Biochemist: The target is a PPC domain-containing protein from unclassified Elusimicrobiota.

Target sequence: MIFKLNYGEDITQAITEKCRRKKIKSAFVFFIGAVKIATIGYYNQKTKKYKKIFINKPMEIVSGIGNISVKEGKQFLHAHISLADKKGKLSGGHLFSPTIVFACEVFIIPQKQKLVRKFDEKTGLFLW

Starting minibinder: DTEQLARDLLDAYRRFIAAKRAGAPDLLQRFAEYQAASLRFLRSLKRENGEDPNEPMEEEEEL

Folding the sequences together gives this model.
Amino acid sequence: MIFKLNYGEDITQAITEKCRRKKIKSAFVFFIGAVKIATIGYYNQKTKKYKKIFINKPMEIVSGIGNISVKEGKQFLHAHISLADKKGKLSGGHLFSPTIVFACEVFIIPQKQKLVRKFDEKTGLFLW
Amino acid sequence: DTEQLARDLLDAYRRFIAAKRAGAPDLLQRFAEYQAASLRFLRSLKRENGEDPNEPMEEEEEL
Repeated sequence: MIFKLNYGEDITQAITEKCRRKKIKSAFVFFIGAVKIATIGYYNQKTKKYKKIFINKPMEIVSGIGNISVKEGKQFLHAHISLADKKGKLSGGHLFSPTIVFACEVFIIPQKQKLVRKFDEKTGLFLW
Repeated sequence: DTEQLARDLLDAYRRFIAAKRAGAPDLLQRFAEYQAASLRFLRSLKRENGEDPNEPMEEEEEL
């Protein structure tokens, strides 16, 4: 399934809502485009907490890669994003909201296999 | 609450864009509200990171 997001949408909210409406509970997700702003994260494996970084400037989406699963009864997007600035310098990490679309083309490959995330004490993450 | 501030920022952005598309007389006010929401969200993230919420961000490449 291929579609585009609307200007001004949040990437996570828009993809998750599309999957909810289409009843897609398990999928591969890929996206490219550009953002007005982004929020990315780094997981500190020692403290088991995210450090979140707000990028308040336009960026190219060089790659967005993730999956849809079920977490606590709801469709959940887990994605990482690679961003380039106007000089081509790369940064990226775990995708968080808000990340606001300028233009975004999305490819979703639904899966029949049910993926359910549960809390994993070793990592402190919800894994499927 | 950072999650609420993220939602507030998205709402402020949507109002700003709606005003811009409509050519509304309050466009500058909506832009200012969006900028303020961005700052509140940034400060909240810095608190979560254990950083000074009033400290300027690290130097970013501009242009």

Structural biologist: All the structures and binding outcomes here are computational predictions, and none has been measured.

Biochemist: With the starting binder as the template, rate L45->H + L63->V: helps, hurts, or neutral?

Structural biologist: It hurts predicted binding. Binder L45, in helix 2, rests against target K52 and F54, while binder loop residue L63 has no lasting contact. The variant cannot be placed reliably on the target. A polar histidine may suit that greasy contact poorly, but the substitutions come together, so neither can take the blame alone.

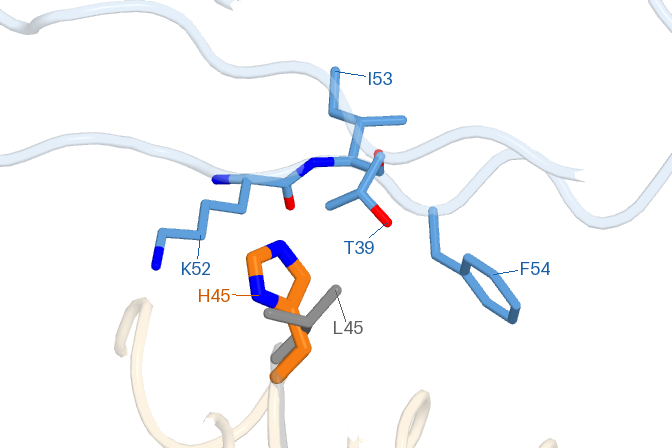
L45->H is overlaid on the template's pose near target K52 and F54, with the old side chain gray, the new one orange and target residues blue. These views use one predicted model apiece and draw its polar contacts as dashes; the text follows the consensus of the predictions, so the two can differ.

Biochemist: Y13->E would impair recognition of the target. True?

Structural biologist: True, recognition is predicted to suffer. In helix 1, binder Y13 lies against target G8 and I100, and with glutamate no dependable pose emerges. Glycine leaves backbone exposed for a flat ring to cover, and a charged carboxylate is probably a poor replacement there.

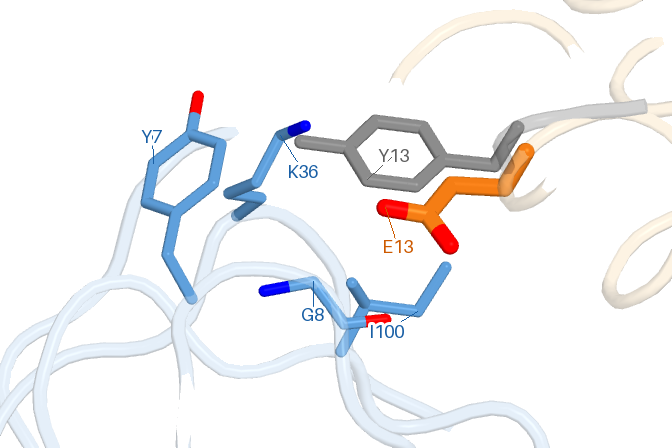
Y13->E is shown with target Y7, G8, K36 and I100.

Biochemist: Does binding survive L9->D + E60->Q intact?

Structural biologist: No, it weakens in the prediction, and the binder's placement becomes uncertain. Binder L9, in helix 1, sits on target F54 and P98, whereas binder E60, in the tail, has no steady partner. Burying a charge on that nonpolar patch is the likelier cause, though this pair does not isolate it.

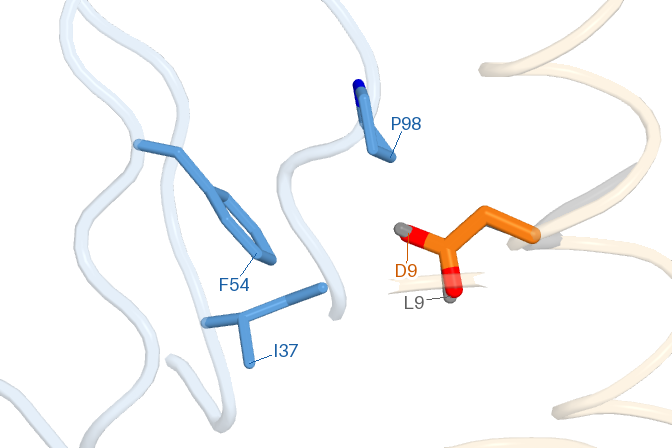
L9->D is overlaid on the template's pose beside target I37, F54 and P98.

Biochemist: Does F41->Y help, hurt, or make no difference?

Structural biologist: It helps predicted binding. Binder F41, in helix 2, touches target T39, F54 and P98. Tyrosine keeps its ring against F54 and P98 and turns the T39 contact into a hydrogen bond. The added hydroxyl seems to satisfy a polar neighbor without sacrificing packing. This design becomes the template.

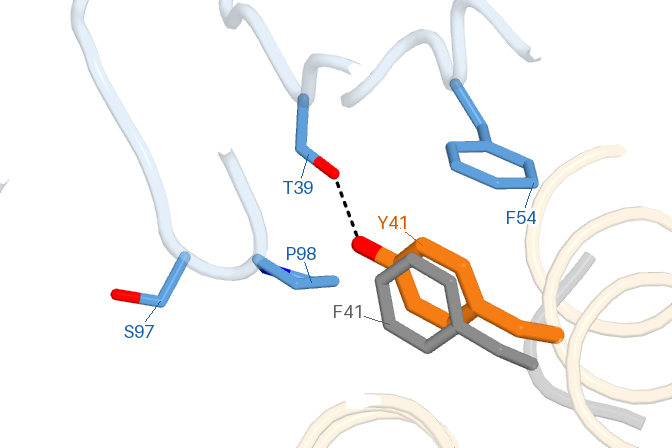
F41->Y is shown among target T39, F54, S97 and P98.

Biochemist: L10->I + L45->V would impair recognition. Is that true?

Structural biologist: Not true; modelled recognition improves. In helix 1, binder residue 10 keeps target D10 and trades I100 for P98. The shorter binder V45 keeps target K52 but leaves F54. Elsewhere, binder L9 gains target I37, binder Y41 hydrogen-bonds to the backbone of target S97, and binder S38 swaps packing on target F54 for a hydrogen bond to N56. The helices may settle more comfortably, though neither substitution earns separate credit. Both enter the template.

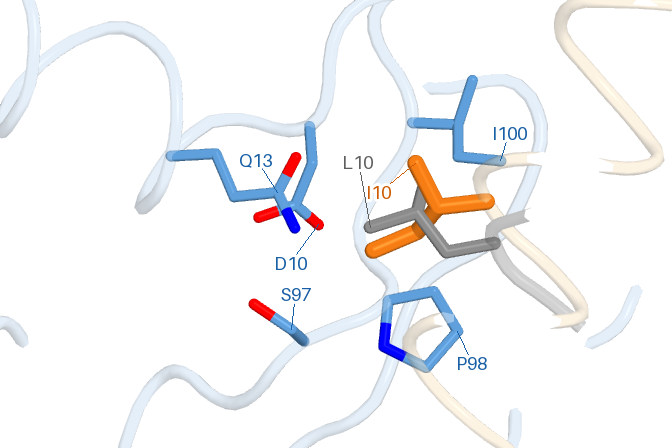
L10->I is shown with target D10, P98 and I100.

Biochemist: Does binding come through L9->N intact?

Structural biologist: No, it is expected to weaken. Binder L9 touches target I37, F54 and P98, and asparagine retains only P98. Binder S38 shifts from target N56 back to F54, and binder Y41 adds packing on target T39. As with aspartate, a polar group appears ill suited to this hydrophobic patch.

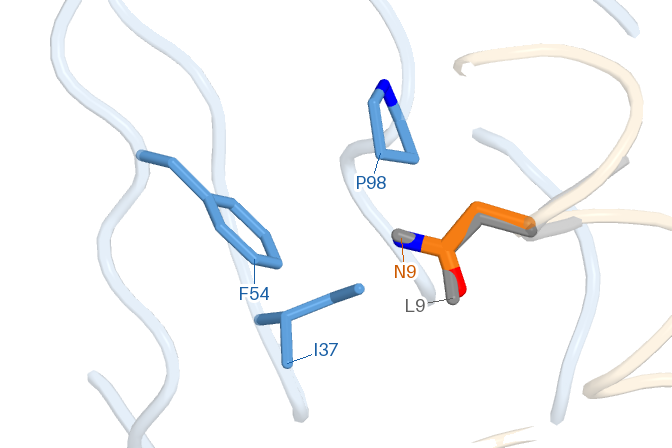
L9->N is shown against target I37, F54 and P98.

Biochemist: Rate Y41->P: helpful, harmful, or neutral?

Structural biologist: Very harmful to predicted binding, with no trustworthy pose. Proline has neither the ring that lies on target F54 and P98 nor the hydroxyl for hydrogen bonding to T39 and S97. It also lacks a backbone NH, so it may distort the binder's helix 2.

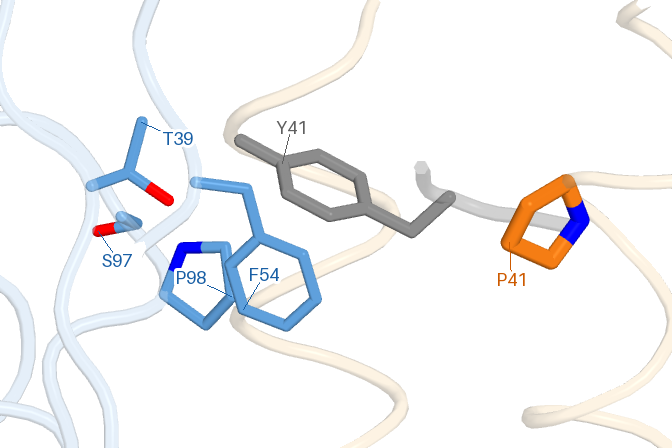
Y41->P is overlaid on the template's pose near target T39, F54, S97 and P98.

Biochemist: I17->W + N49->H would impair recognition. True?

Structural biologist: True, and the predicted loss is large. Binder I17, in helix 1, leans on target Y7. Binder N49, in helix 2, touches target K51 and hydrogen-bonds to the backbone of K52. The variant finds no convincing position. Tryptophan may be too bulky, or histidine may miss the amide's hydrogen bond; the effects cannot be separated.

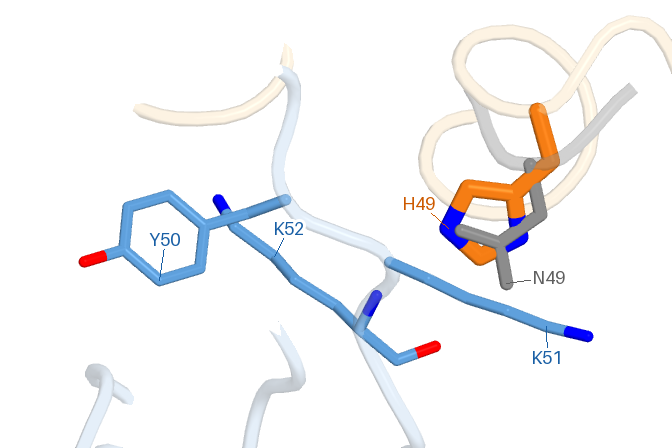
N49->H is shown beside target Y50, K51 and K52.

Biochemist: Does binding survive Y41->L intact?

Structural biologist: No, computed binding weakens sharply, and the pose is unresolved. Leucine is hydrophobic and comfortable in a helix, so those properties seem insufficient here. The site probably favors a flat ring against target F54 and P98, and leucine also cannot supply tyrosine's hydrogen bonds.

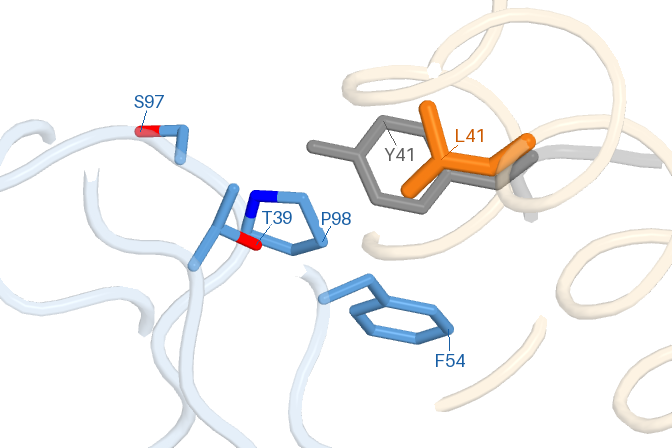
Y41->L is shown with target T39, F54, S97 and P98.

Biochemist: How does Y34->I + Y41->D rate: better, worse, or level?

Structural biologist: Far worse in predicted binding, again without a reliable placement. Binder Y34, in helix 2, only grazes target I37 and N56. Aspartate at binder position 41 would put a charge where the ring meets nonpolar surface. That fits the other losses at 41, although Y34->I may contribute.

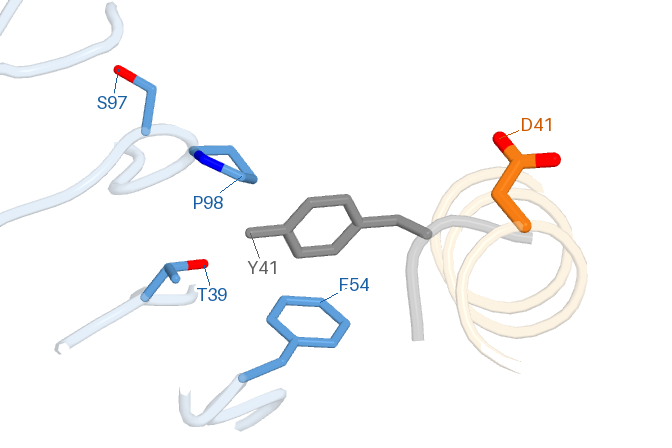
Y41->D is overlaid on the template's pose among target T39, F54, S97 and P98.

Biochemist: True or false: A6->Q + V45->K would impair recognition.

Structural biologist: True, predicted recognition falls steeply, and the models settle on no clear arrangement. Binder A6, in helix 1, just brushes target S97 and P98, so glutamine may lack room. Binder V45 touches target K52, so lysine would bring like charges together. Either could account for the loss.

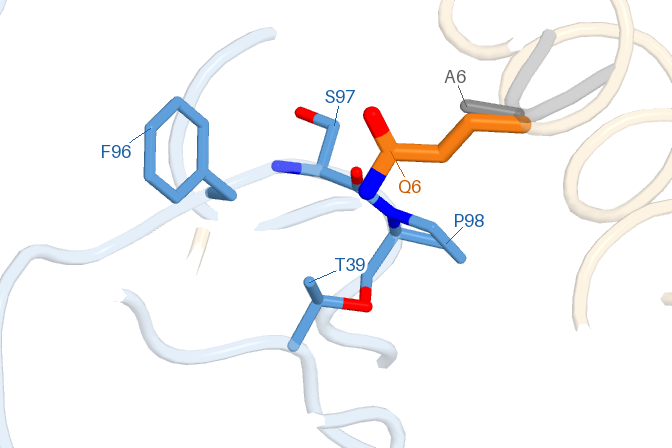
A6->Q is overlaid on the template's pose near target T39, F96, S97 and P98.

Biochemist: Does binding hold up under E59->A + E61->W?

Structural biologist: Yes, and it is predicted to improve. Neither glutamate in the binder's tail has a steady contact, but A59 and W61 both rest on target N56. Between them, binder E60 gains a backbone-to-backbone hydrogen bond with target N56 and touches P58. Binder S38 gives up its hydrogen bond to target N56 and returns to F54. A less charged tail may lie more readily along this target loop. The pair joins the template.

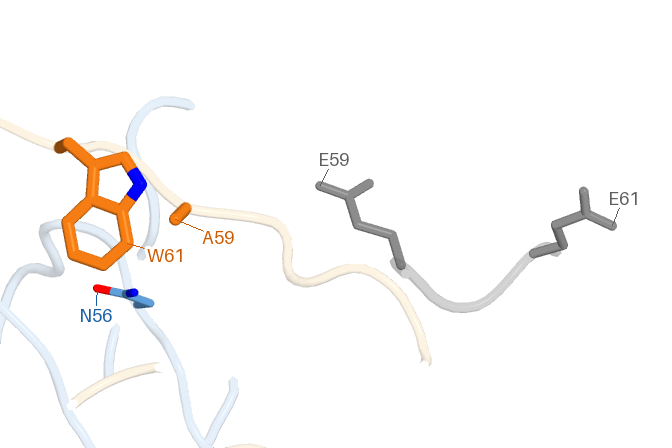
E59->A + E61->W is shown at target N56, with the earlier binder overlaid on the new pose.

Biochemist: Rate L9->F: helps, hurts, or neutral?

Structural biologist: It hurts predicted binding badly. Phenylalanine touches target I37, F54 and P98 just as leucine does, so its own contacts do not explain this. Binder Y41 gains packing on target T39, but binder S38, E60 and W61 lose their respective contacts with target F54, K86 and N56. The larger ring may nudge the binder out of position.

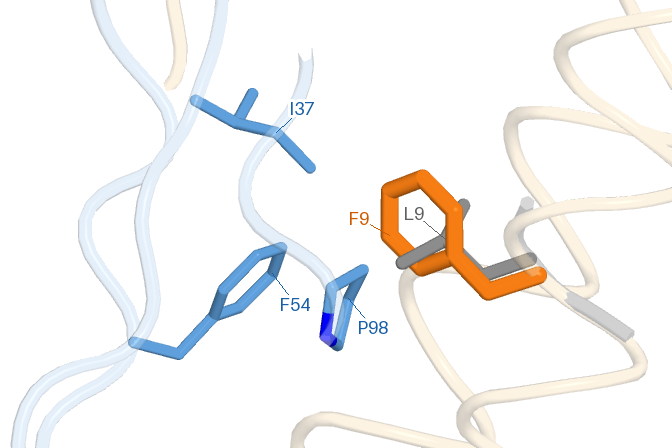
L9->F is shown beside target I37, F54 and P98.

Biochemist: L42->Y would impair recognition of the target. True?

Structural biologist: Not true; recognition is expected to improve. At this helix 2 position, both side chains contact target F54, and binder M57 loses its contact with target N56. The contacts leave the gain unexplained, though one aromatic ring may pack better against another. Y42 is carried into the template.

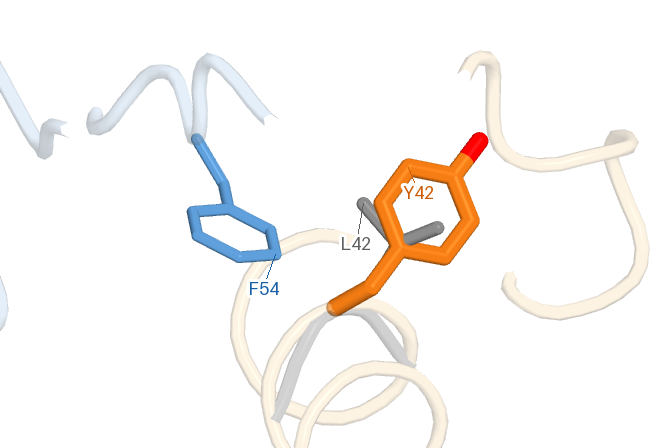
L42->Y is shown next to target F54.

Biochemist: Does binding survive I17->R + E60->D intact?

Structural biologist: No, modelled binding weakens. Binder R17 still touches target Y7. Binder D60 keeps target K57 and P58 but loses the salt bridge to K86 and the backbone hydrogen bond to N56. Binder Y13 also leaves target K36, and binder A59 leaves target N56. Aspartate may be too short to anchor the tail, although arginine could share the blame.

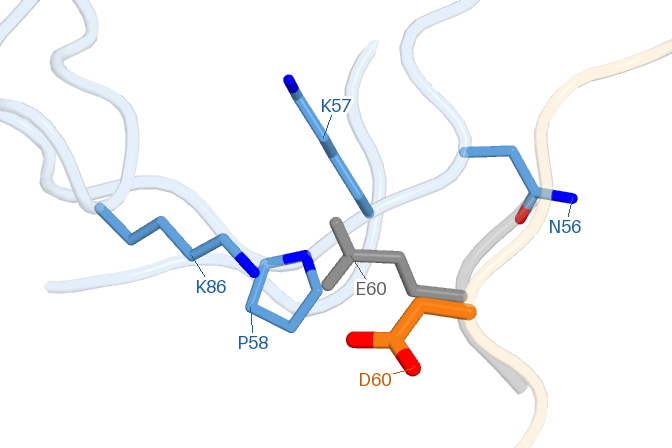
E60->D is shown with target N56, K57, P58 and K86.

Biochemist: Is A59->E helpful, harmful, or neutral?

Structural biologist: Harmful to predicted binding. Binder A59 sits against target N56, which the restored glutamate hardly reaches. Since binder W61 stays in place, alanine matters in its own right, perhaps because a small, uncharged side chain lets the tail lie close.

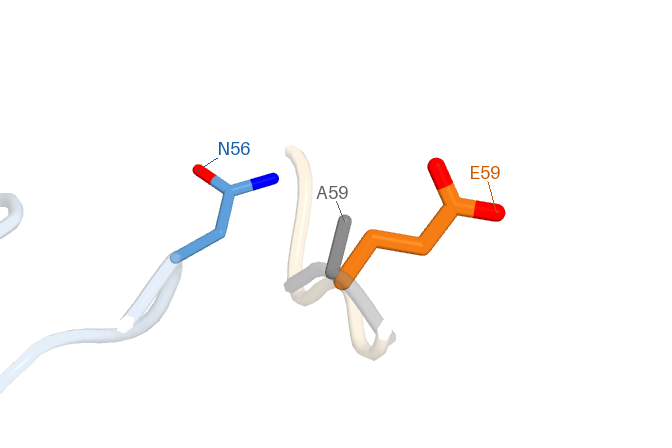
A59->E is shown beside target N56.

Biochemist: Which design ranks highest overall?

Structural biologist: The one carrying L10->I + F41->Y + L42->Y + L45->V + E59->A + E61->W. It is predicted to bind far better than the start, with a confidently modelled interface.

Its sequence: DTEQLARDLIDAYRRFIAAKRAGAPDLLQRFAEYQAASLRYYRSVKRENGEDPNEPMEAEWEL

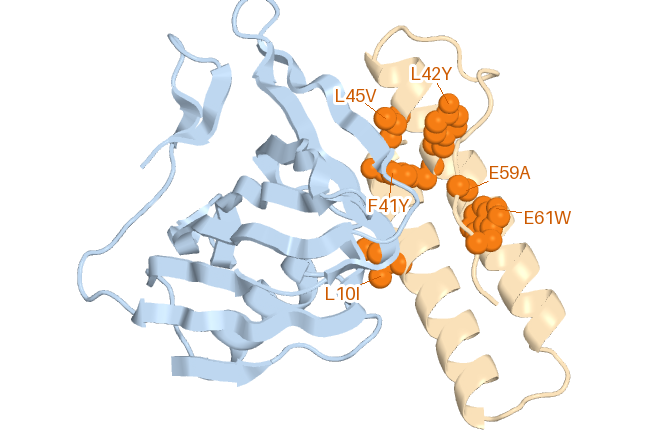
The whole complex shows the target in pale blue and the binder in pale orange, with side chains that differ from the start as orange spheres.

Biochemist: What does this target want from a binder?

Structural biologist: The predictions favor well-fitted hydrophobic cover over target F54 and P98. On the binder, that means leucine at 9, tyrosine at 42, and tyrosine at 41, which also hydrogen-bonds to target T39 and S97. Binder Y13 supplies a ring over target G8 and I100. Binder I10 and V45 are favored as a pair, and I17 and N49 are worth keeping, though neither is varied alone.

At the edges, the models favor a small residue at binder 59 and glutamate at 60, reaching target K86. Binder R14 hydrogen-bonds to target Q13, and binder E48, E51 and E62 pair with target K52, K51 and K36, respectively. The predictions disfavor polar or bulkier side chains at binder 9, loss of the ring at 13 or 41, glutamate at 59 and, less certainly, histidine or lysine at 45.